# Fitting a minibinder to a helical patch on RfaH

How does a small protein grip a surface where greasy side chains are interleaved with polar ones? Covering the greasy groups is rewarding, but each polar group stripped of water needs a new partner. That was the problem posed by this site on the transcription antitermination protein RfaH from Bacteroidota.

Target sequence: MNFIIGWYILYVKSRCEKKVYESLKDISLESFLPQTKTIKQWSDRKKIIVKPLFPSYVFVNVNSSLEFHKALSVNGACTYIRFGKEYARVTEKEINQLKLLIGDKNISDIETHAELPKIGEVKKITYGPLNGLDCEIIKADNHNKIIVRIDSLQQNIMATIPSYILSKTSII

Starting minibinder, 82 residues: MSEIERMREEARRLVEELRERLRRIVRETPLEDIEDLRMFALGEFFMTFKDRKLVKFINEFMPELREILAEFDRLYEEKKRQ

The two are predicted to dock like this:
């Protein structure tokens, strides 16, 4: 048996990400749909828009070749992403990094970038709501920019956090 | 027979067809091609479930599907030793 278990990337029809995510749950597959919130001006009011961090991607934790194929039976699922000949996989650590990023209310301006030069040394946040996050940090007065590198996706995530999140006791 | 019962029976039939197809693949296919044909057979099976709107029965048949693949793995390992 040559099948490798782990997190795979399911490519789905545009704007079907949430529907596919819910359908995967209905057939008992563990999945992850990272989403961000964006505030949009709508006439004279503000509206919160929730969008996928990676359009058309739903991550699926596959524990067997049966589960691999089972996920494709969901309406809106198209194929699995490949890099070259191999199906793309994402590490458990990288999934956990993404969950930390999108789960924190104090993080804003989340963007993805395919290419970002290395800014500084990677540091681990060791306390507070981002405990366990590996990131590069660009310090400013009241706000810091952070960069989280997700090598398996060849993607970098830039975000803004309040400076108090990075107190001296939070970083080693 | 209700429409749901008819659909469940169709799902059961497809599961049995998969069992026989996988047995045939191990028996009749060169070792180097068995894994590729296994992947194709599984893909076609789940696509048929999708096309016939039988996905709601998938969880019900998962224990049997796991058993079918366990049998496949045993037969495949036996063939490798020959």
């Amino acid at each position: 048996m040559n099948f490798i278990i782990g997190w795979y990337i399911l490519y789905v029809k545009s704007r079907c990400e949430k529907k596919v995510y819910e359908s995967l749950k209905d057939i008992s597959l563990e999945s992850f749909l990272p989403q961000t919130k964006t505030i949009k001006q709508w006439s004279d009011r503000k509206k919160i828009i929730v969008k996928p961090l990676f359009p058309s991607y739903v991550f699926v934790n596959v524990n067997s070749s049966l589960e691999f194929h089972k996920a494709l039976s969901v309406n809106g699922a198209c194929t699995y992403i490949r890099f070259g000949k191999e199906y793309a996989r994402v590490t458990e650590k990288e999934i956990n990094q993404l969950k930390l990023l999108i789960g924190d209310k104090n993080i804003s301006d989340i963007e993805t970038h395919a290419e970002l030069p290395k800014i500084g040394e990677v540091k681990k946040i060791t306390y507070g709501p981002l405990n366990g996050l590996d990131c590069e940090i660009i310090k400013a007065d009241n706000h810091n920019k952070i960069i989280v590198r997700i090598d398996s996706l060849q993607q970098n995530i830039m975000a803004t956090i309040p400076s108090y999140i990075l107190s001296k006791t939070s970083i080693i | 027979m209700s429409e749901i019962e008819r659909m469940r029976e169709e799902a059961r039939r497809l599961v049995e067809e998969l069992r026989e197809r996988l047995r045939r693949i191990v028996r009749e296919t060169p070792l180097e091609d068995i894994e590729d044909l296994r992947m194709f057979a599984l893909g076609e099976f789940f696509m048929t479930f999708k096309d016939r709107k039988l996905v709601k029965f998938i969880n019900e048949f998962m224990p049997e599907l796991r058993e079918i693949l366990a049998e496949f793995d045993r037969l495949y390992e036996e063939k490798k030793r020959q």

The site centered on a target helix bearing Ser65, Leu66, Phe68, His69, Lys70 and Ser73, with Asp26, Ile27 and Ser28 alongside. The binder met it with its second and third helices. A script chose the changes, applying each set to the best design so far, called the parent. All structures and binding effects described here, however believable, were computed and not measured.

1. F46W + L65W ranked far worse than the starting design. The binder's Phe46, on helix 2, had rested against target Leu66, His69, Lys70 and Ser73, while its Leu65, on helix 3, touched Leu66. With tryptophan at both positions, no reliable binding arrangement emerged. The extra bulk may have been hard to fit around one target leucine, but neither change was tested alone.

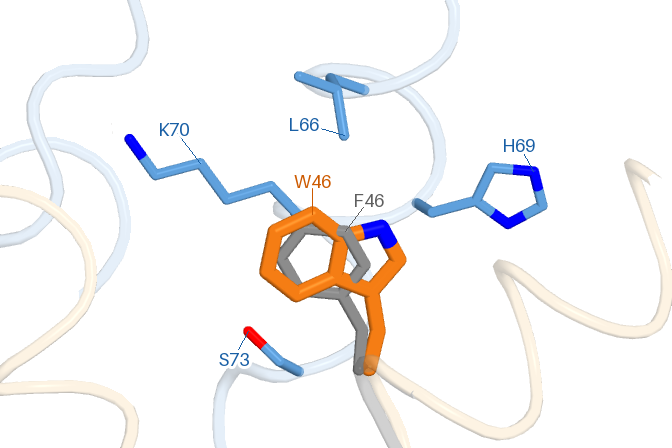
F46W laid onto the parent's pose beside target Leu66, His69, Lys70 and Ser73, with the old side chain gray, the new one orange and target residues blue. Dashes in these pictures mark polar contacts in a single prediction; some don't hold up in repeat predictions, and the text doesn't count them.

2. With M39Q + K50W, predicted affinity fell sharply. On binder helix 2, Met39 had lain against target Phe68 and His69, and Lys50 had touched target Ser73 and hydrogen-bonded to the backbone of Ala77. Glutamine is more polar than methionine, and tryptophan lacks lysine's flexible reach, so either change could have cost contacts. The complex was too uncertain to show which.

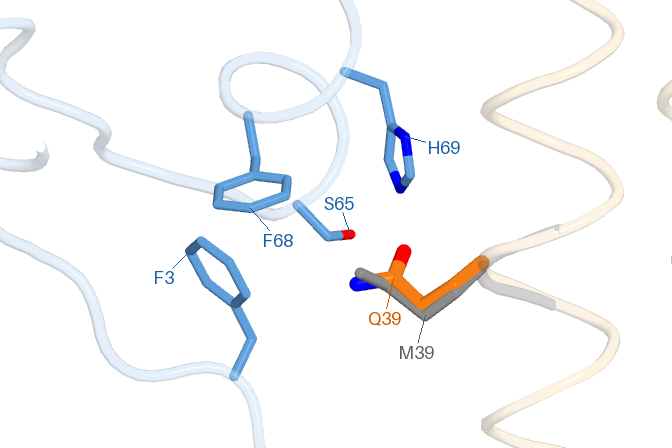
M39Q superimposed on the parent's pose, near target Phe3, Ser65, Phe68 and His69.

3. K50E + L69D was computed to be strongly unfavorable, and the binder could no longer be placed with confidence. Glutamate cannot donate a side-chain hydrogen bond as Lys50 had to the backbone of target Ala77. On binder helix 3, a short, charged aspartate replaced the leucine that had leaned on target Leu66. Both losses plausibly mattered.

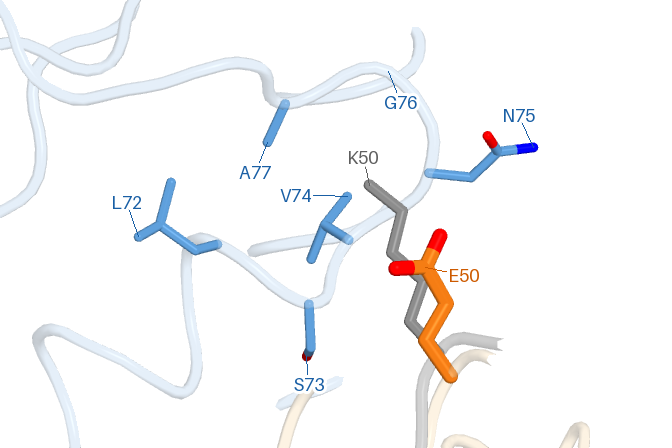
K50E beside the target stretch from Leu72 to Ala77.

4. The modelled interaction got much weaker with E35G + F46I. Binder Glu35 had only grazed target Met1, whereas Phe46 had covered the middle of the site. Branched isoleucine cannot reproduce a flat ring's surface, and glycine tends to loosen a helix. These remained possible explanations only, since the variant had no dependable pose.

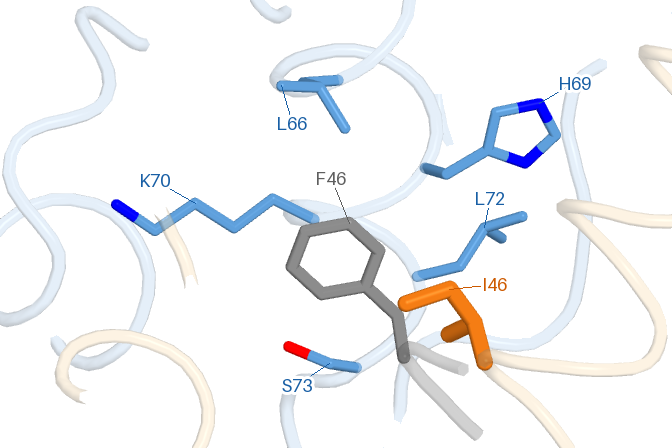
F46I among target Leu66, His69, Lys70, Leu72 and Ser73.

5. V55T + N59G ranked far below the parent, which was still the starting design. Asn59, on binder helix 3, had hydrogen-bonded to target Ser28, Lys70 and the backbone of Asp26 while touching Ile27. Glycine has no side chain to do any of that, and threonine added a hydroxyl where binder Val55 had met target Ser73. No convincing complex was predicted, perhaps because that polar network was gone.

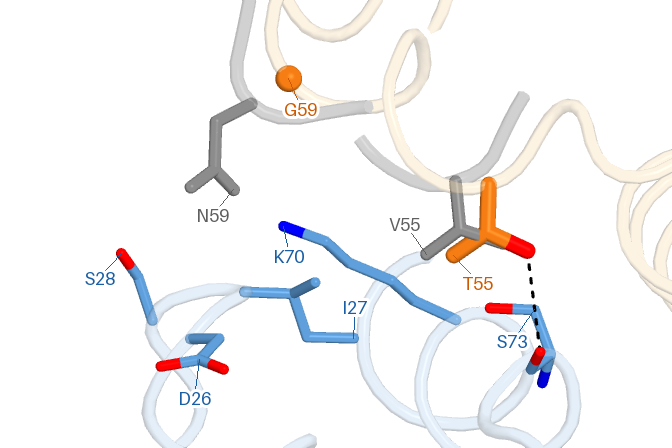
N59G and V55T with target Asp26, Ile27, Ser28, Lys70 and Ser73.

6. For E35R + M62I, predicted affinity dropped steeply. Met62 had stretched from binder helix 3 across target Leu66 and Lys70, a span that the shorter, stiffer isoleucine may not have managed. The other change reversed a charge at the rim, near target Met1. The binder's position became uncertain, leaving no new contacts to interpret.

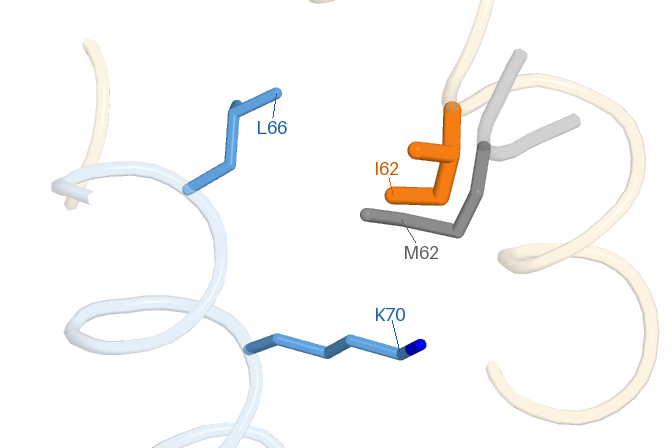
M62I next to target Leu66 and Lys70.

7. L42H + M62D came out as highly unfavorable in the calculation. Binder Leu42 had sat against target His69, and Met62 against target Leu66 and Lys70. Both nonpolar side chains became polar, one on each binding helix, and no trustworthy pose remained. The pair probably took away too much of the binder's greasy surface at once.

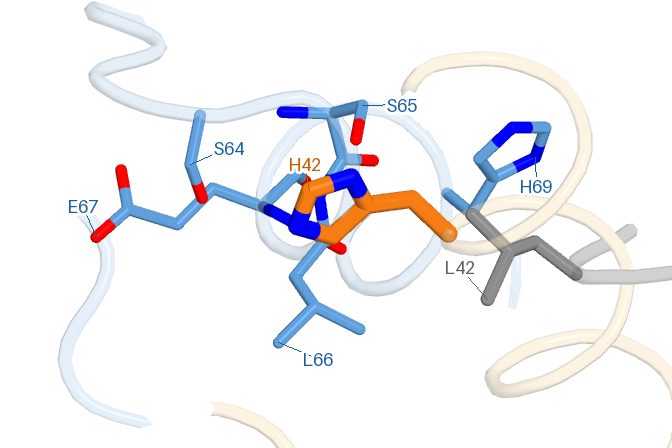
L42H laid onto the parent's pose, with target Ser64, Ser65, Leu66, Glu67 and His69.

8. F46M + L69I made the modelled interaction far weaker. Both binder positions stayed hydrophobic, yet the design found no well-defined seat on the target. Phe46 and Leu69 had each touched target Leu66, with the ring also reaching His69, Lys70 and Ser73. The result suggested that shape mattered as well as greasiness, at one position or both.

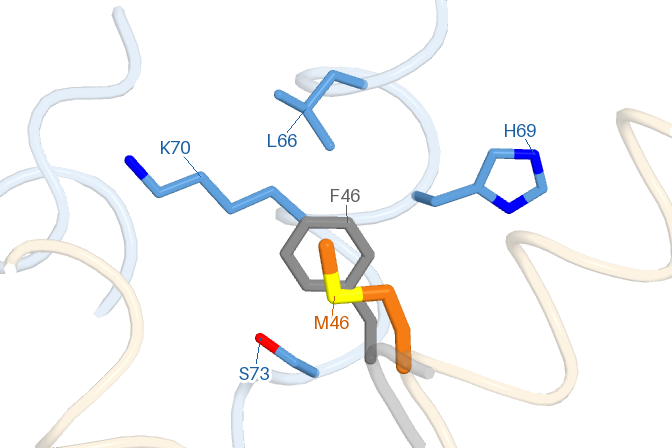
F46M facing target Leu66, His69, Lys70 and Ser73.

9. A much worse ranking followed L42N + N59W. Asparagine put a polar amide where binder Leu42 had covered target His69. Tryptophan put a large ring system where the small amide of Asn59 had bonded to target Asp26, Ser28 and Lys70, and was unlikely to satisfy the same partners. The prediction gave no firm arrangement in which to check this.

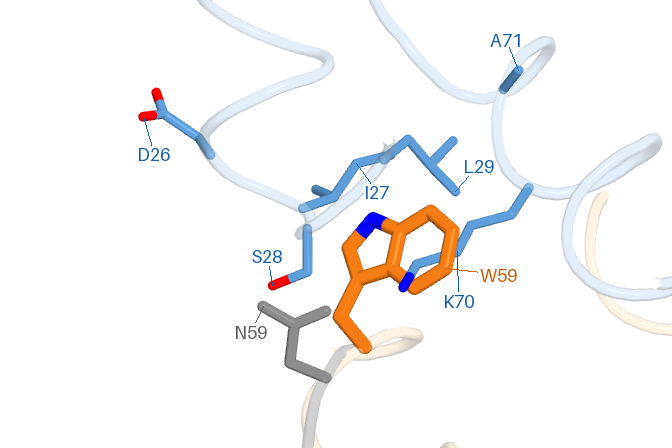
N59W overlaid on the parent's pose, near target Asp26, Ile27, Ser28 and Lys70.

10. With F46W + K50Y, predicted affinity fell a long way. These positions lay one turn apart on binder helix 2, and both had contacted target Ser73. Two large rings there may have crowded each other, and tyrosine may have missed lysine's bond to the backbone of target Ala77. How the variant would sit was unresolved.

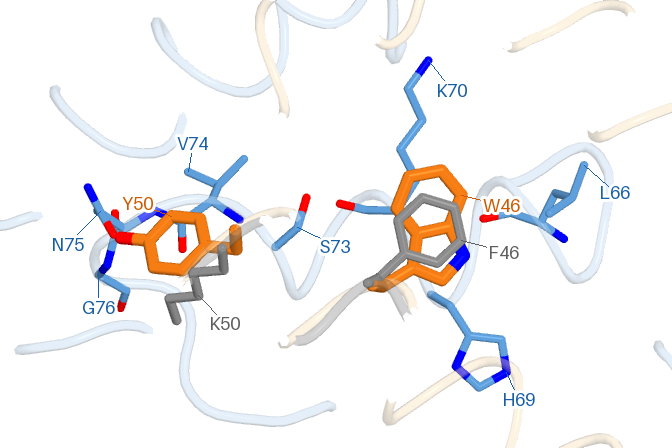
K50Y and F46W laid onto the parent's pose, with target Leu66, His69, Lys70 and Ser73 through Gly76.

11. L42H + L69I was computed to be very unfavorable. The binder's leucines had touched target His69 and Leu66, respectively, and their replacements yielded no credible complex. Each change had already appeared in another poorly ranked pair. That cast suspicion on both, especially polar histidine in a nonpolar role, without isolating either.

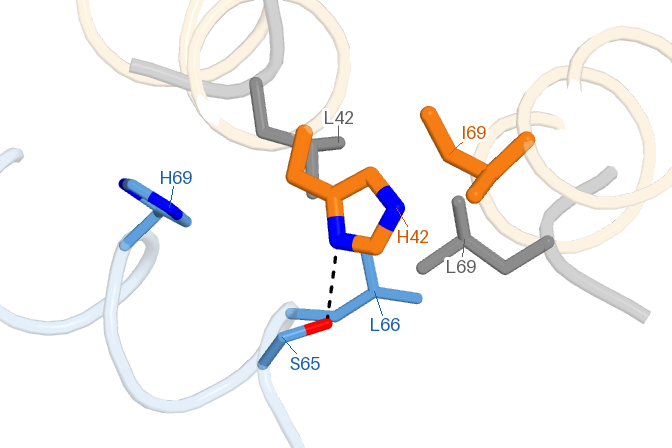
L42H and L69I beside target Ser65, Leu66 and His69.

12. L42I + D73N ranked worse than the parent. Binder Ile42 still rested on target His69, as leucine had, and binder position 73 made no consistent target contact as either aspartate or asparagine. The contacts did not explain the decline.

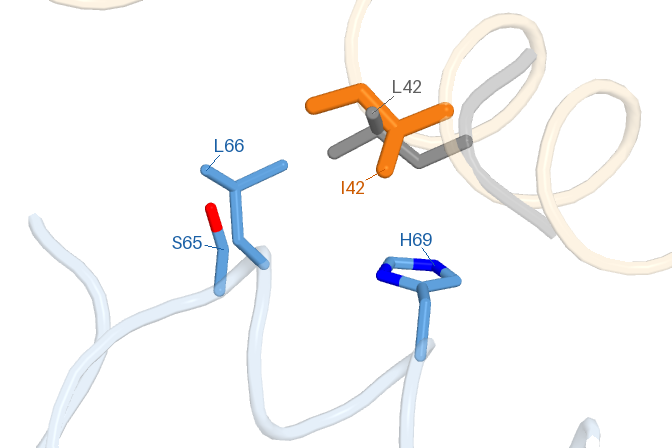
L42I near target Ser65, Leu66 and His69.

13. The modelled interaction weakened with E35K + V55L. In the parent, binder Glu35 had brushed target Met1 and Val55 had nestled against target Ser73. The variant could not be positioned reliably, so it was unclear whether the reversed charge or the longer leucine was responsible. The starting design remained the parent.

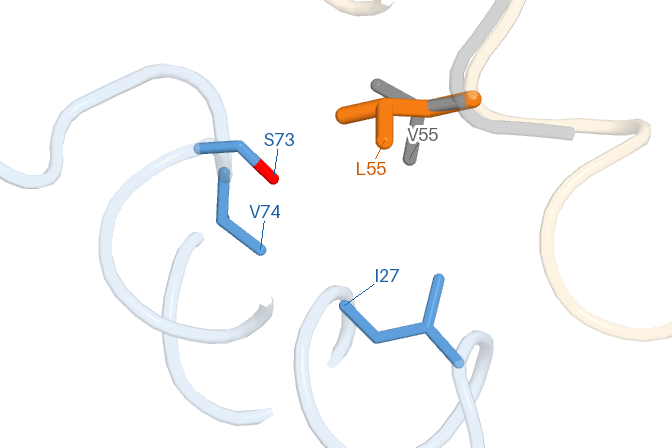
V55L with target Ile27, Ser73 and Val74.

14. Predicted affinity rose with I58V + L69E, and this design became the parent. On binder helix 3, the smaller Val58 kept isoleucine's contact with target Lys70. Glu69 still lay against target Leu66 and added a hydrogen bond to Ser65. Glutamate may have suited this mixed edge because its carbon stem can touch a leucine while its tip reaches a hydroxyl. The shorter aspartate of design 3 offered less reach, though it had come with K50E. The gain here belonged to the pair.

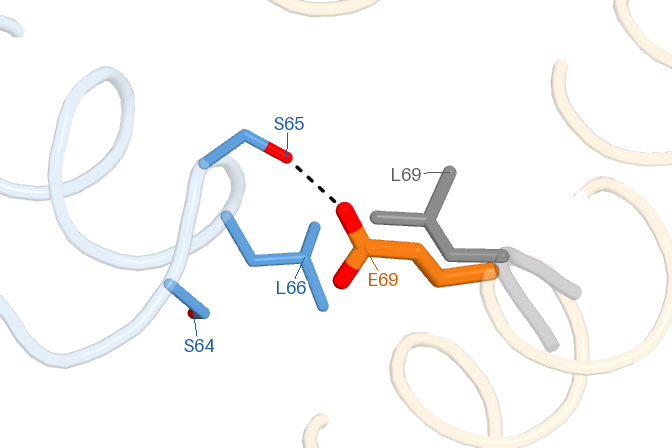
L69E alongside target Ser64, Ser65 and Leu66.

15. R38Q + M62D was computed to be unfavorable against the new parent and was dropped. Binder Arg38 had only skimmed target Met1 and Ser65 in that parent, and Gln38 just skimmed Ser65. Asp62 traded methionine's packing on target Lys70 for a salt bridge to it. Other contacts appeared, including a salt bridge from binder Arg66 to target Glu67, but binder Asn59 lost its hydrogen bonds to Ser28 and Lys70, and Glu69 lost its bond to Ser65. The new charge pairs apparently did not repay the lost packing and hydrogen bonds.

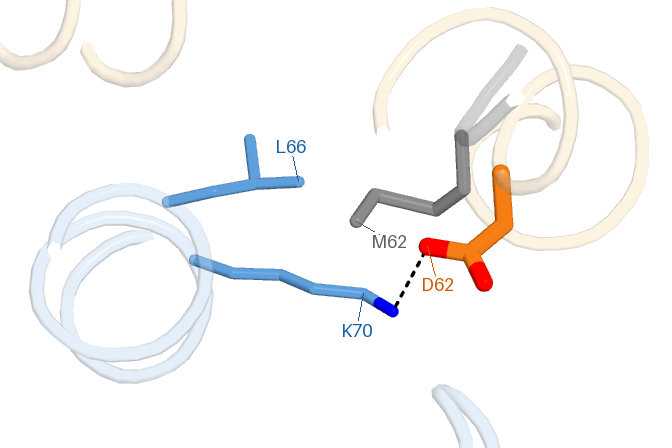
M62D beside target Leu66 and Lys70.

16. L42Y + F46W ranked below the parent. Binder Tyr42 retained leucine's contacts with target Ser65 and His69 and added Leu66. Trp46 kept all of phenylalanine's partners and hydrogen-bonded to the Leu66 backbone, so tryptophan could fit here. Binder Glu69 also gained bonds to target Ser64 and the Leu66 backbone. However, binder Met39 came away from target Phe68, Val58 left target Lys70, and Asn59 lost its bond to that lysine. The larger rings may have shifted the binder at their neighbors' expense.

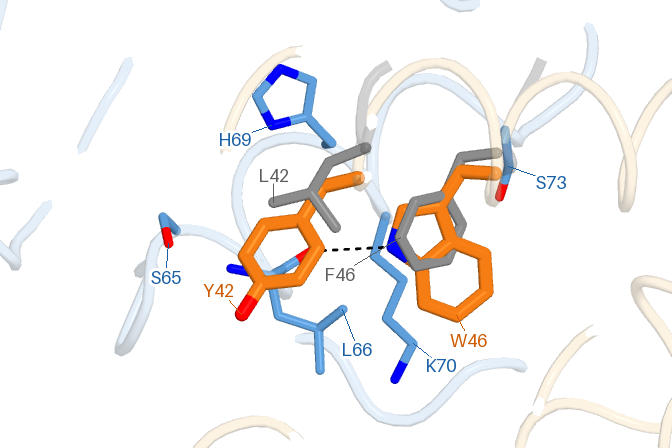
F46W and L42Y against target Ser65, Leu66, His69, Lys70 and Ser73.

17. With R38K + E69F, the modelled interaction became much weaker, and the parent stayed. Binder Arg38 had been making only glancing contact, while Glu69 had bonded to target Ser65 and touched Leu66. Phenylalanine cannot make that hydrogen bond, and its rigid ring may have fitted the edge poorly. Without a reliable pose, the two changes could not be told apart.

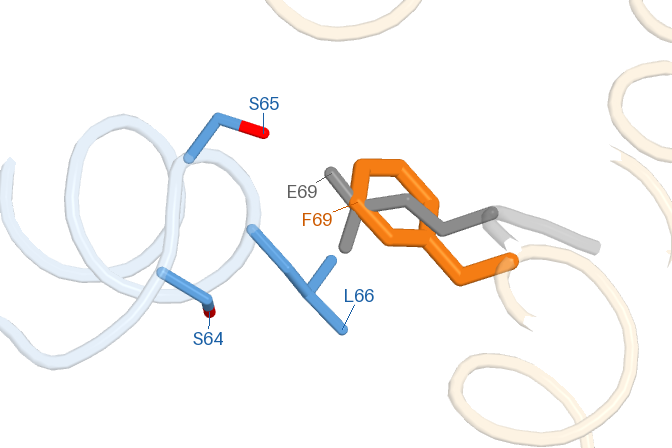
E69F near target Ser64, Ser65 and Leu66.

18. M39W + T48E ranked far better than the parent, and both changes were kept. Binder Met39 had touched target Phe68 and His69. Trp39 held on to both, extended to target Met1, Phe3 and Ser65, and hydrogen-bonded through its own backbone to His69. Elsewhere, binder Val58 gained contact with target Ile27, while Glu69 lost its bond to Ser65. Position 48 had no persistent target contact before or after. A broad ring settling among aromatic and nonpolar neighbors was therefore the likelier explanation, although no design separated the two changes.

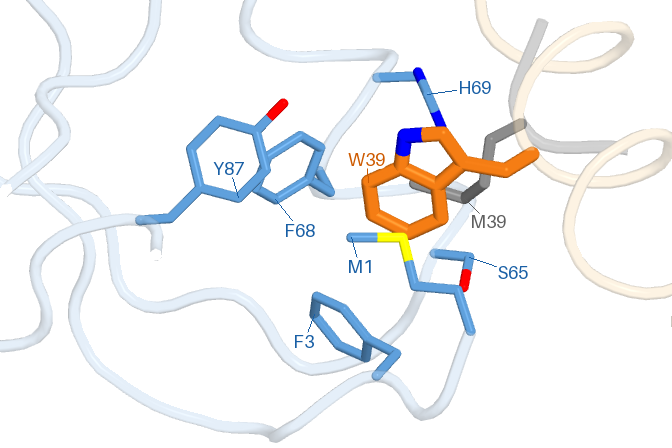
M39W among target Met1, Phe3, Ser65, Phe68, His69 and Tyr87.

Design 18 was the best overall. It carried M39W + T48E + I58V + L69E, ranked far better than the start, and had a confidently predicted interface.

Final sequence: MSEIERMREEARRLVEELRERLRRIVRETPLEDIEDLRWFALGEFFMEFKDRKLVKFVNEFMPELREIEAEFDRLYEEKKRQ

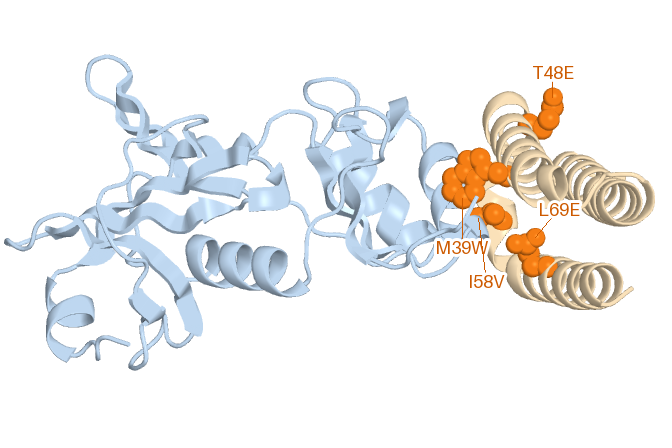
The whole final complex, with the target pale blue, the binder pale orange and side chains that differ from the start as orange spheres.

The predictions favored a closely fitted nonpolar center with polar anchors around it. On binder helix 2, that meant a broad aromatic at 39 facing target Phe3, Phe68 and His69, leucine at 42, and phenylalanine at 46 over the target helix, with Met47 against target Leu72. On helix 3, compact Val55 and Val58 and the longer Met62 and Leu65 together covered target Ile27, Leu66, Lys70 and Ser73. The anchors were Lys50, a flexible donor to the backbone of target Leu72 and Ala77, and Asn59, a small amide bonding to target Asp26, Ser28 and Lys70. Glutamate was the preferred residue among the designs varied at binder position 69, though its hydrogen bond did not persist.

The predictions disfavored designs that made binder positions 42 or 62 polar, replaced Phe46, Lys50 or Asn59, or won new contacts while disturbing established ones. Since every change was tested with a partner, these preferences are firmer for the pairs than for any single residue.